Mutations in an antibody Fv against a DUF465 domain-containing protein

The binder covered a helical surface of the DUF465 domain-containing protein, where a basic stretch rich in arginine lay beside exposed hydrophobic side chains and several acidic ones. All structures and binding effects described here were computed, and none was measured.

Target sequence: MATEDPGKIAAQLVELRVEHRDLDEAIARLAADRGADELTLKRLKKRKLRIKDMITALESRLIPDLDA

Starting Fv: VH: QVQLQESGPGLVKPSETLSLTCTVSGGSINSDDYSWGWIRQPPGKGLEWIGSIYYEGATNYNPSLKSRVTISVDTSKNQFSLKMNSMTAADTAVYYCARQDESFSPDDFGSYGPYIDYWGQGTLVTVSS VL: QSALTQPPSVSGAPGQRVAISCTGSSANPGSPRRVHWYQQLPRTAPKLLIYGSSLRPSGVPDRFSGSQSGTSASLVITGLQPEDEADYFCQSGSIVTQLIVFGTGTKVTVL

Here is the predicted structure of the unmutated complex.
């Protein structure tokens, strides 16, 4: 890996949190649509879980003293 | 090591339907980390993404083309396909199939897709009256 | 749909540095999105050159580098070589919509 620059990690977290929120809103809109494609909805939910895992991993790298 | 190969007719009459198939070799189409896409390029011009499909059947389409495009997958043959209705001269292009990488890795910071890691060779489709 | 804007052409002598910009709206390259780059040699299919704004796949020389800031991304070629003469396309995508958008393309000419 190139770097563990905390400023770069924080910037990536901002990006991922925006994407997670946008995805959560898209899932809610699609789930409310009675004609919604169930496969598309399942795929969006999988993607949301993957983004959440990434956020958790990056948060772990950013807060070393808080876990101690 | 993964290879993608387009097949289908090179000449289509106006108003007819284009049908192309992409055969995937050196890897399985059954994967949660990839989706399977179609891109086209009119001669001397830029790239236009058409759409993609996951192995279980979920699709995404370029909104400007969605009304006339269908992408399908046949996992038993390790293939995916493109149908495009109502072809016109403006649809003359080289058509590429592609593997779209959507994998996530905490070790590859900022590396997340979708992006295309493998392209087919491309096949020229001419629409001629 | 909005395309990513690239200069139509750039040129440089062998050994020189050229840079290609990729600019979009707030919905394309910028804070929440990643920019990827493809090289298309004459009469060939494109190939992945840079992904995740700055990462190189195996086999891509380190004279190719990418960066992203704000709503703009850049591909830099240092030590320009005759075989770098090609078309270069940037691309962004959305994890949310899965839509893929390509840049307008840049022809690199080696003088």

Residues marked VH or VL belong to the binder, and numbering runs sequentially along each chain rather than following an antibody scheme. Each mutant was built on the reference, meaning the best design up to that point, and compared with it.

Mutant 1. The binder with VH Asp32 to Gln, Asp33 to Arg and Phe109 to Glu underperformed the reference in predicted binding. In CDR-H1, Asp32 had formed salt bridges with target Arg43 and Lys46, and Asp33 with target Arg50. Phe109, in CDR-H3, had rested against target Ile9 and Leu58. The mutant could not be placed reliably. Charge repulsion and lost hydrophobic contact were both plausible causes.

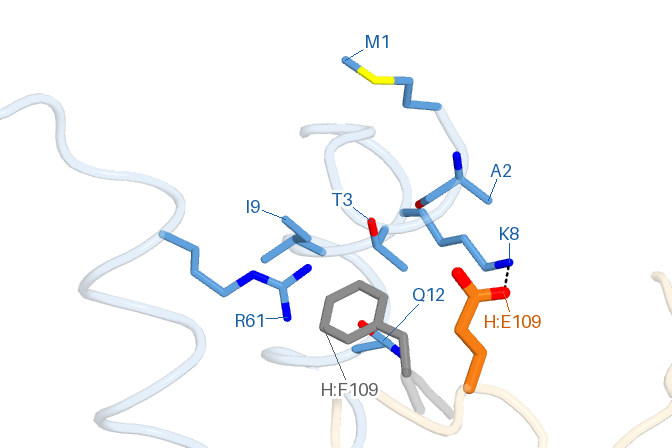
VH Phe109 to Glu, with the old side chain gray, the new one orange and target residues, including Ile9, Gln12 and Arg61, blue. The close-ups each come from a single predicted structure, whose polar contacts are dashed; the text goes by what most predictions agree on, which may be fewer bonds.

Mutant 2. Where VH Ala58 to Val was made, computed affinity was preserved. Alanine at this CDR-H2 position touched target Leu39, and the larger valine also reached Thr40. The added contact apparently counted for little, and the mutation was not kept.

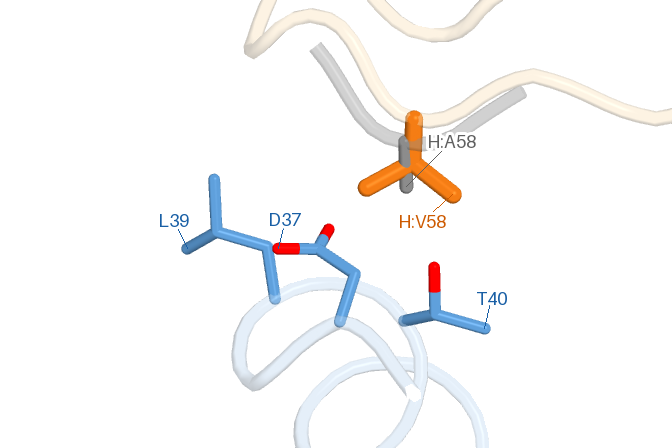
VH Ala58 to Val beside target Leu39 and Thr40.

Mutant 3. The VH Asp32 to Glu variant was expected to bind about as well as the reference. The longer acid kept the salt bridges to target Arg43 and Lys46 but gave up a backbone hydrogen bond with Arg50. VH Tyr112 also left target Met54, and VL Ile95 left target Ile51. Conserving the charge may have been enough, and the reference stood.

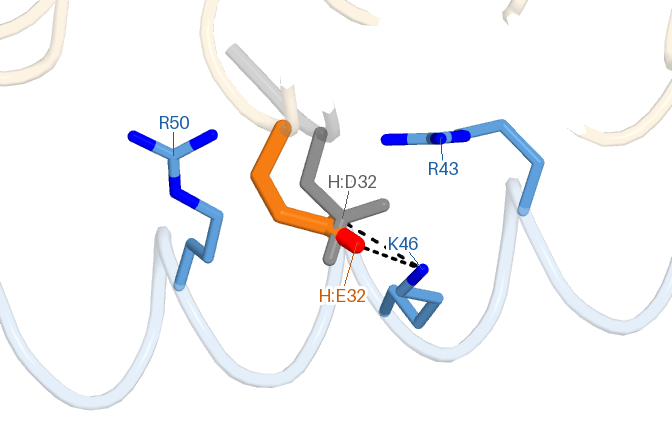
VH Asp32 to Glu with target Arg43, Lys46 and Arg50.

Mutant 4. The binder with VH Asp32 to Trp, Ala58 to Val and Phe104 to Leu was predicted to outbind the reference, and replaced it. Trp32 traded salt bridges for packing against target Arg43 and Lys46, whose long aliphatic stems can support an aromatic ring. Val58 stayed on target Leu39. In CDR-H3, Phe104 had lain against target Arg50, whereas leucine also reached Arg47 and Met54.

Elsewhere, salt bridges formed between VH Glu102 and target Arg47 and between VL Arg33 and target Asp22, while VH Pro106 and Asp107 released target Arg61. Since Val58 alone had been neutral, the gain probably involved position 32, position 104 or both.

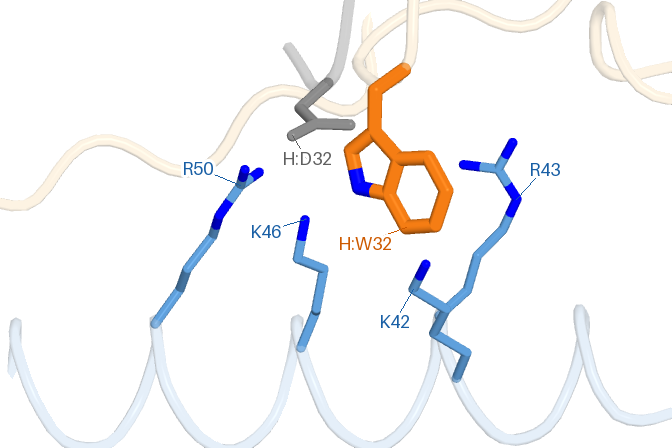
VH Asp32 to Trp with target Arg43, Lys46 and Arg50.

Mutant 5. With VH Asp107 to Asn, modelled affinity held about level. This CDR-H3 aspartate had already lost its salt bridge to target Arg61, and asparagine made no lasting contact either. The charge seemed dispensable in this pose, and the mutation was not adopted.

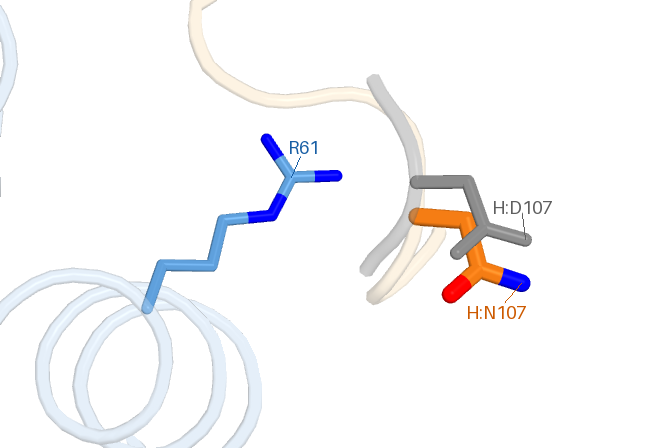
VH Asp107 to Asn near target Arg61.

Mutant 6. The variant carrying VH Tyr54 to Phe and Tyr112 to Asn was expected to bind more tightly, and became the reference. In CDR-H2, Phe54 still lay against target Arg43, without the tyrosine's hydrogen bond to Arg47. In CDR-H3, Tyr112 had contacted target Leu16 and hydrogen-bonded to Glu19, while asparagine made no stable contact.

The pose shifted, bringing VH Trp32 onto target Arg47 and Arg50 and VH Val58 onto target Thr40. Some polar links were lost, including the salt bridge from VH Glu102 to target Arg47. The new seating may have outweighed those losses, but neither mutation was tested alone.

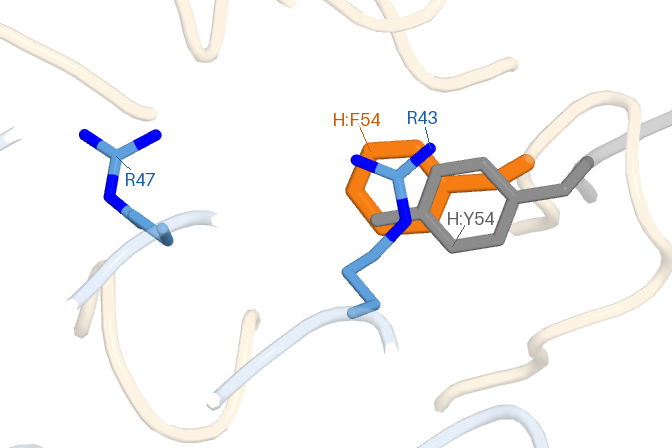
VH Tyr54 to Phe with target Arg43 and Arg47.

Mutant 7. The binder with VH Asp33 to Leu and VL Arg33 to Ser fell far below the reference in predicted binding. No dependable pose emerged. The aspartate had paired with target Arg50, which leucine cannot do, whereas the CDR-L1 arginine had no steady partner by this stage. The lost salt bridge was therefore the likelier cause, though it was not isolated.

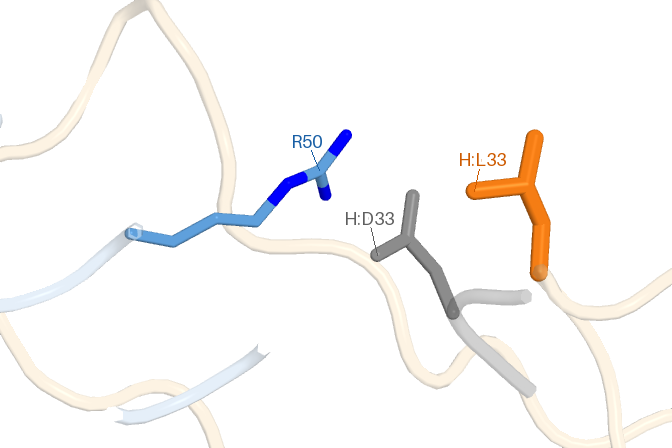
VH Asp33 to Leu beside target Arg50.

Mutant 8. Where VH Glu56 to Trp, VH Phe109 to Lys and VL Val96 to Leu were made, computed affinity dropped sharply. Glu56 in CDR-H2 had formed a salt bridge with target Arg43, Phe109 had lain against target Leu58 and Arg61, and Val96 in CDR-L3 against target Asp22 and Leu23. The mutant's placement was uncertain. Removing an acid and adding a lysine probably suited this arginine-rich surface poorly.

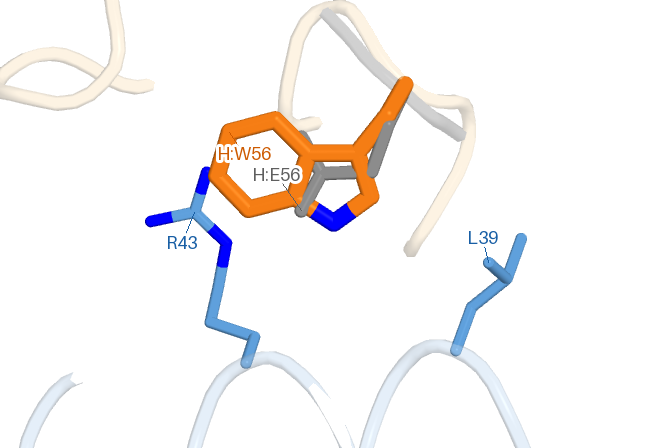
VH Glu56 to Trp near target Leu39 and Arg43, with the variant laid onto the earlier design's pose.

Mutant 9. The variant with VH Phe54 to Leu, Tyr55 to Trp and Gly110 to Phe was expected to bind far less tightly than the reference. Phe54 had packed against target Arg43, which Tyr55 only grazed, and Gly110 in CDR-H3 had just brushed target Leu16 and Met54. The modelling did not settle on a pose. Slight contact need not mean spare room, and the larger rings may have crowded the interface.

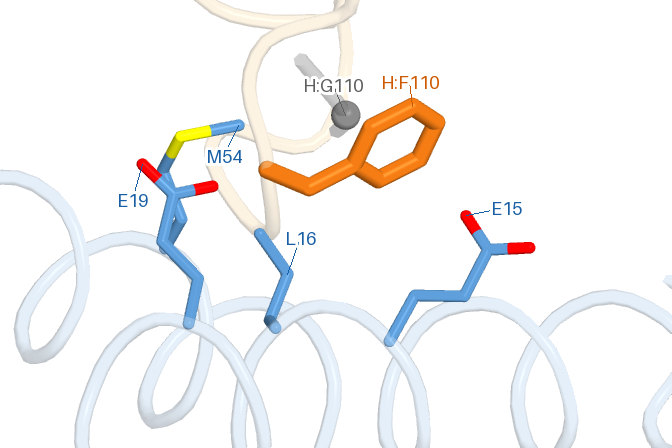
VH Gly110 to Phe near target Leu16, Glu19 and Met54, with the variant superposed on the earlier design's pose.

Mutant 10. The binder with VH Trp32 to Phe, VH Phe109 to Tyr and VL Arg34 to Met was predicted to underperform the reference. Phe32 kept most of the tryptophan's contacts but no longer reached target Arg47. Tyr109 stayed on target Leu58, added Gln12 and Met54, and hydrogen-bonded to Arg61 instead of packing against it. In CDR-L1, Met34 lost the arginine's salt bridge to target Glu15. The losses apparently outweighed the new contacts.

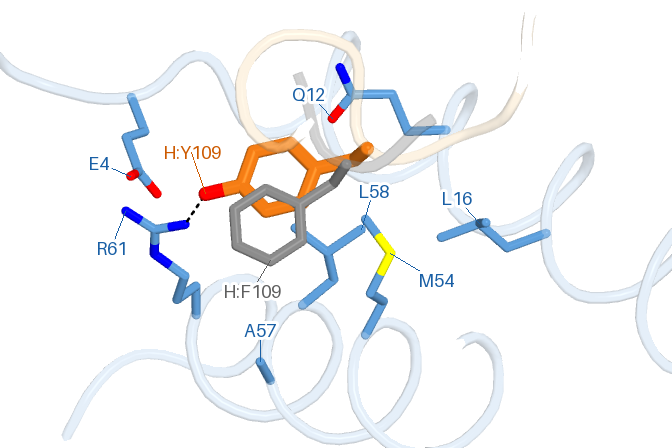
VH Phe109 to Tyr among target Gln12, Met54, Leu58 and Arg61.

Mutant 11. With VH Phe54 to Gln and Phe109 to Leu, modelled affinity fell steeply. The mutations removed the rings lying against target Arg43 and against target Leu58 and Arg61, and no trustworthy pose remained. Flat aromatic faces may have mattered at one or both sites, since they can stack on arginine as glutamine and leucine do less well.

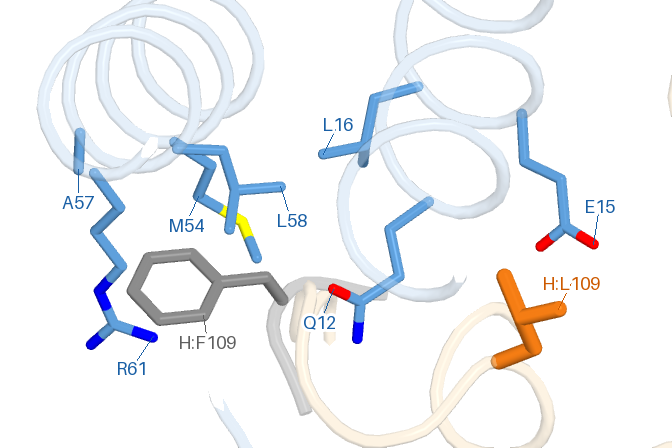
VH Phe109 to Leu near target Met54, Leu58 and Arg61, with the variant laid onto the earlier design's pose.

Mutant 12. The VH Asp108 to Ala variant was expected to bind about as well as the reference. This CDR-H3 aspartate had made a backbone hydrogen bond with target Gln12, and alanine held no regular contact. That bond seemed to contribute little, and Asp108 was retained.

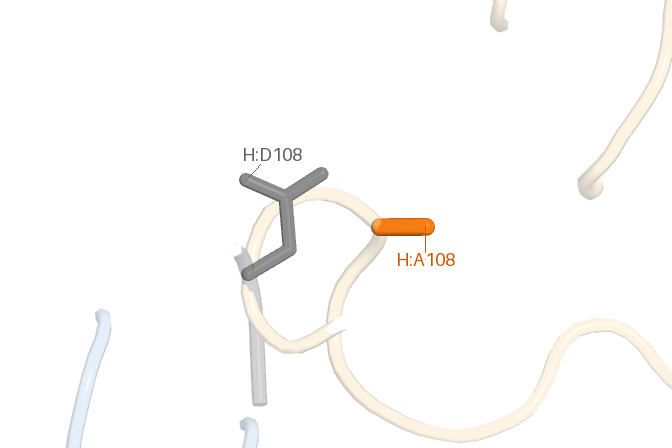
VH Asp108 to Ala, with the old binder laid onto the new pose and no target residue close enough to draw.

Mutant 13. The binder with VH Phe109 to Asp and Gly110 to Trp trailed the reference by a wide margin in predicted binding. Asp109 formed a salt bridge with target Arg61 but abandoned Leu58. Trp110 lay against target Gln12 and Glu15, away from the glycine's neighbors, Leu16 and Met54. Target Arg47 lost both its contact with VH Trp32 and its hydrogen bond with VH Ser111. The new salt bridge evidently did not compensate.

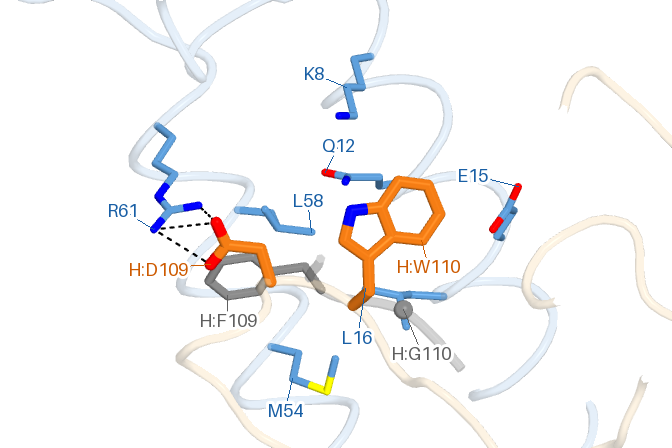
VH Phe109 to Asp and Gly110 to Trp with target Gln12, Glu15, Leu58 and Arg61.

Mutant 14. Where VH Phe54 to Tyr and VL Ile95 to Trp were made, computed affinity slipped. The restored tyrosine packed against target Arg43 without recovering its hydrogen bond to Arg47. Trp95 in CDR-L3 touched target Glu19 and Arg47, as isoleucine had, but neighboring VL Val96 came off target Leu23. The added bulk may have displaced that loop, although the tyrosine could also have contributed.

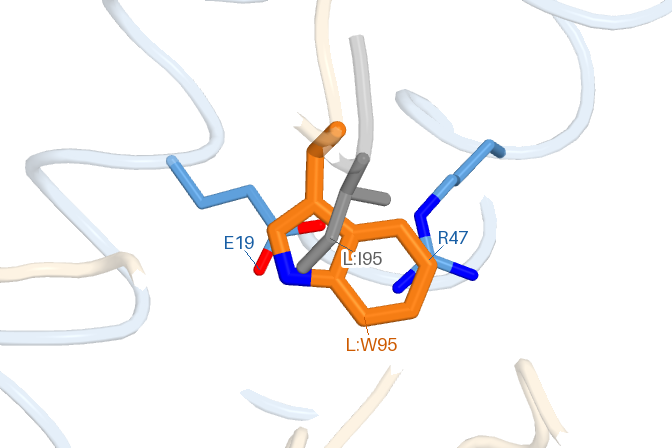
VL Ile95 to Trp with target Glu19 and Arg47.

Mutant 15. The VH Glu102 to Asn variant was expected to bind more tightly, and became the reference. Both residues at this CDR-H3 position made a backbone hydrogen bond with target Arg47, the glutamate's salt bridge having gone in mutant 6. Elsewhere, VL Arg34 lost its salt bridge to target Glu15. The contacts did not explain the gain, though shedding an unpaired charge may have helped.

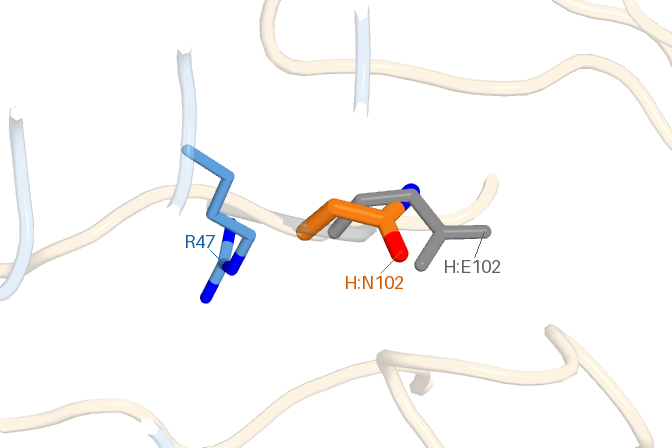
VH Glu102 to Asn beside target Arg47.

Mutant 16. The binder with VH Pro106 to Asp and VL Val96 to Ile was predicted to underperform the reference, which was kept. Position 106 in CDR-H3 only skimmed target Met54, before and after. Ile96 kept target Asp22 and Leu23 and added Ala26, and VL Arg34 regained target Glu15. However, VH Trp32 left target Arg47 and Arg50, and VH Val58 left target Thr40. Losing this packing, first gained in mutant 6, may have been the cost.

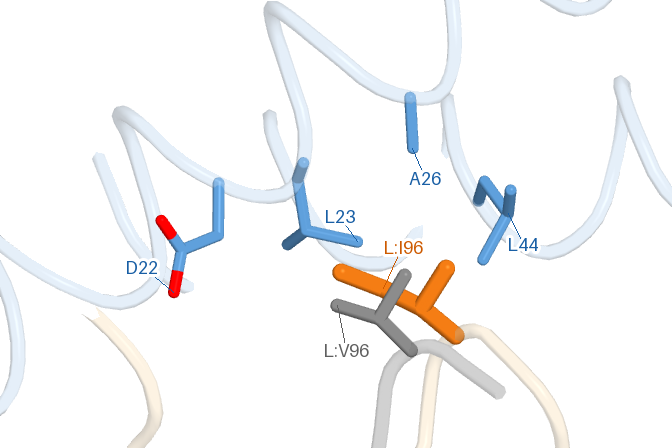
VL Val96 to Ile with target Asp22, Leu23 and Ala26.

The best design overall was mutant 15, carrying VH Asp32 to Trp, Tyr54 to Phe, Ala58 to Val, Glu102 to Asn, Phe104 to Leu and Tyr112 to Asn, with VL unchanged. It was predicted to bind far better than the start, with moderate confidence in the modelled interface.

Final Fv: VH: QVQLQESGPGLVKPSETLSLTCTVSGGSINSWDYSWGWIRQPPGKGLEWIGSIFYEGVTNYNPSLKSRVTISVDTSKNQFSLKMNSMTAADTAVYYCARQDNSLSPDDFGSNGPYIDYWGQGTLVTVSS VL: QSALTQPPSVSGAPGQRVAISCTGSSANPGSPRRVHWYQQLPRTAPKLLIYGSSLRPSGVPDRFSGSQSGTSASLVITGLQPEDEADYFCQSGSIVTQLIVFGTGTKVTVL

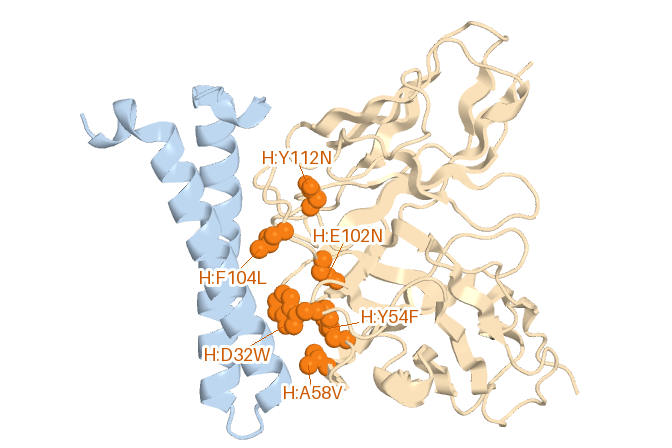
The whole final complex, with the target pale blue, the binder pale orange and side chains that differ from the start as orange spheres.

On this target, the predictions favored covering the basic stretch of Arg43, Lys46, Arg47 and Arg50 with a mix of packing and paired acids. That meant a large aromatic at VH 32, phenylalanine at VH 54, and acids at VH 33 and 56 facing target Arg50 and Arg43. Leucine at VH 104 extended the packing to target Ile51 and Met54, and phenylalanine at VH 109 covered target Leu58 and Arg61. Neutral asparagine was preferred to glutamate at VH 102, the only gain traced to a single mutation. Modest aliphatic side chains suited VH 58 and VL 95 and 96, while the acids at VH 107 and 108 appeared optional.

The predictions disfavored removing the acids at VH 33 or 56, replacing VH Phe109, losing the ring at VH 54, and adding bulk at VH Gly110 or VL 95 and 96. Each of those changes was tested only in combination, so the individual cautions remained inferences.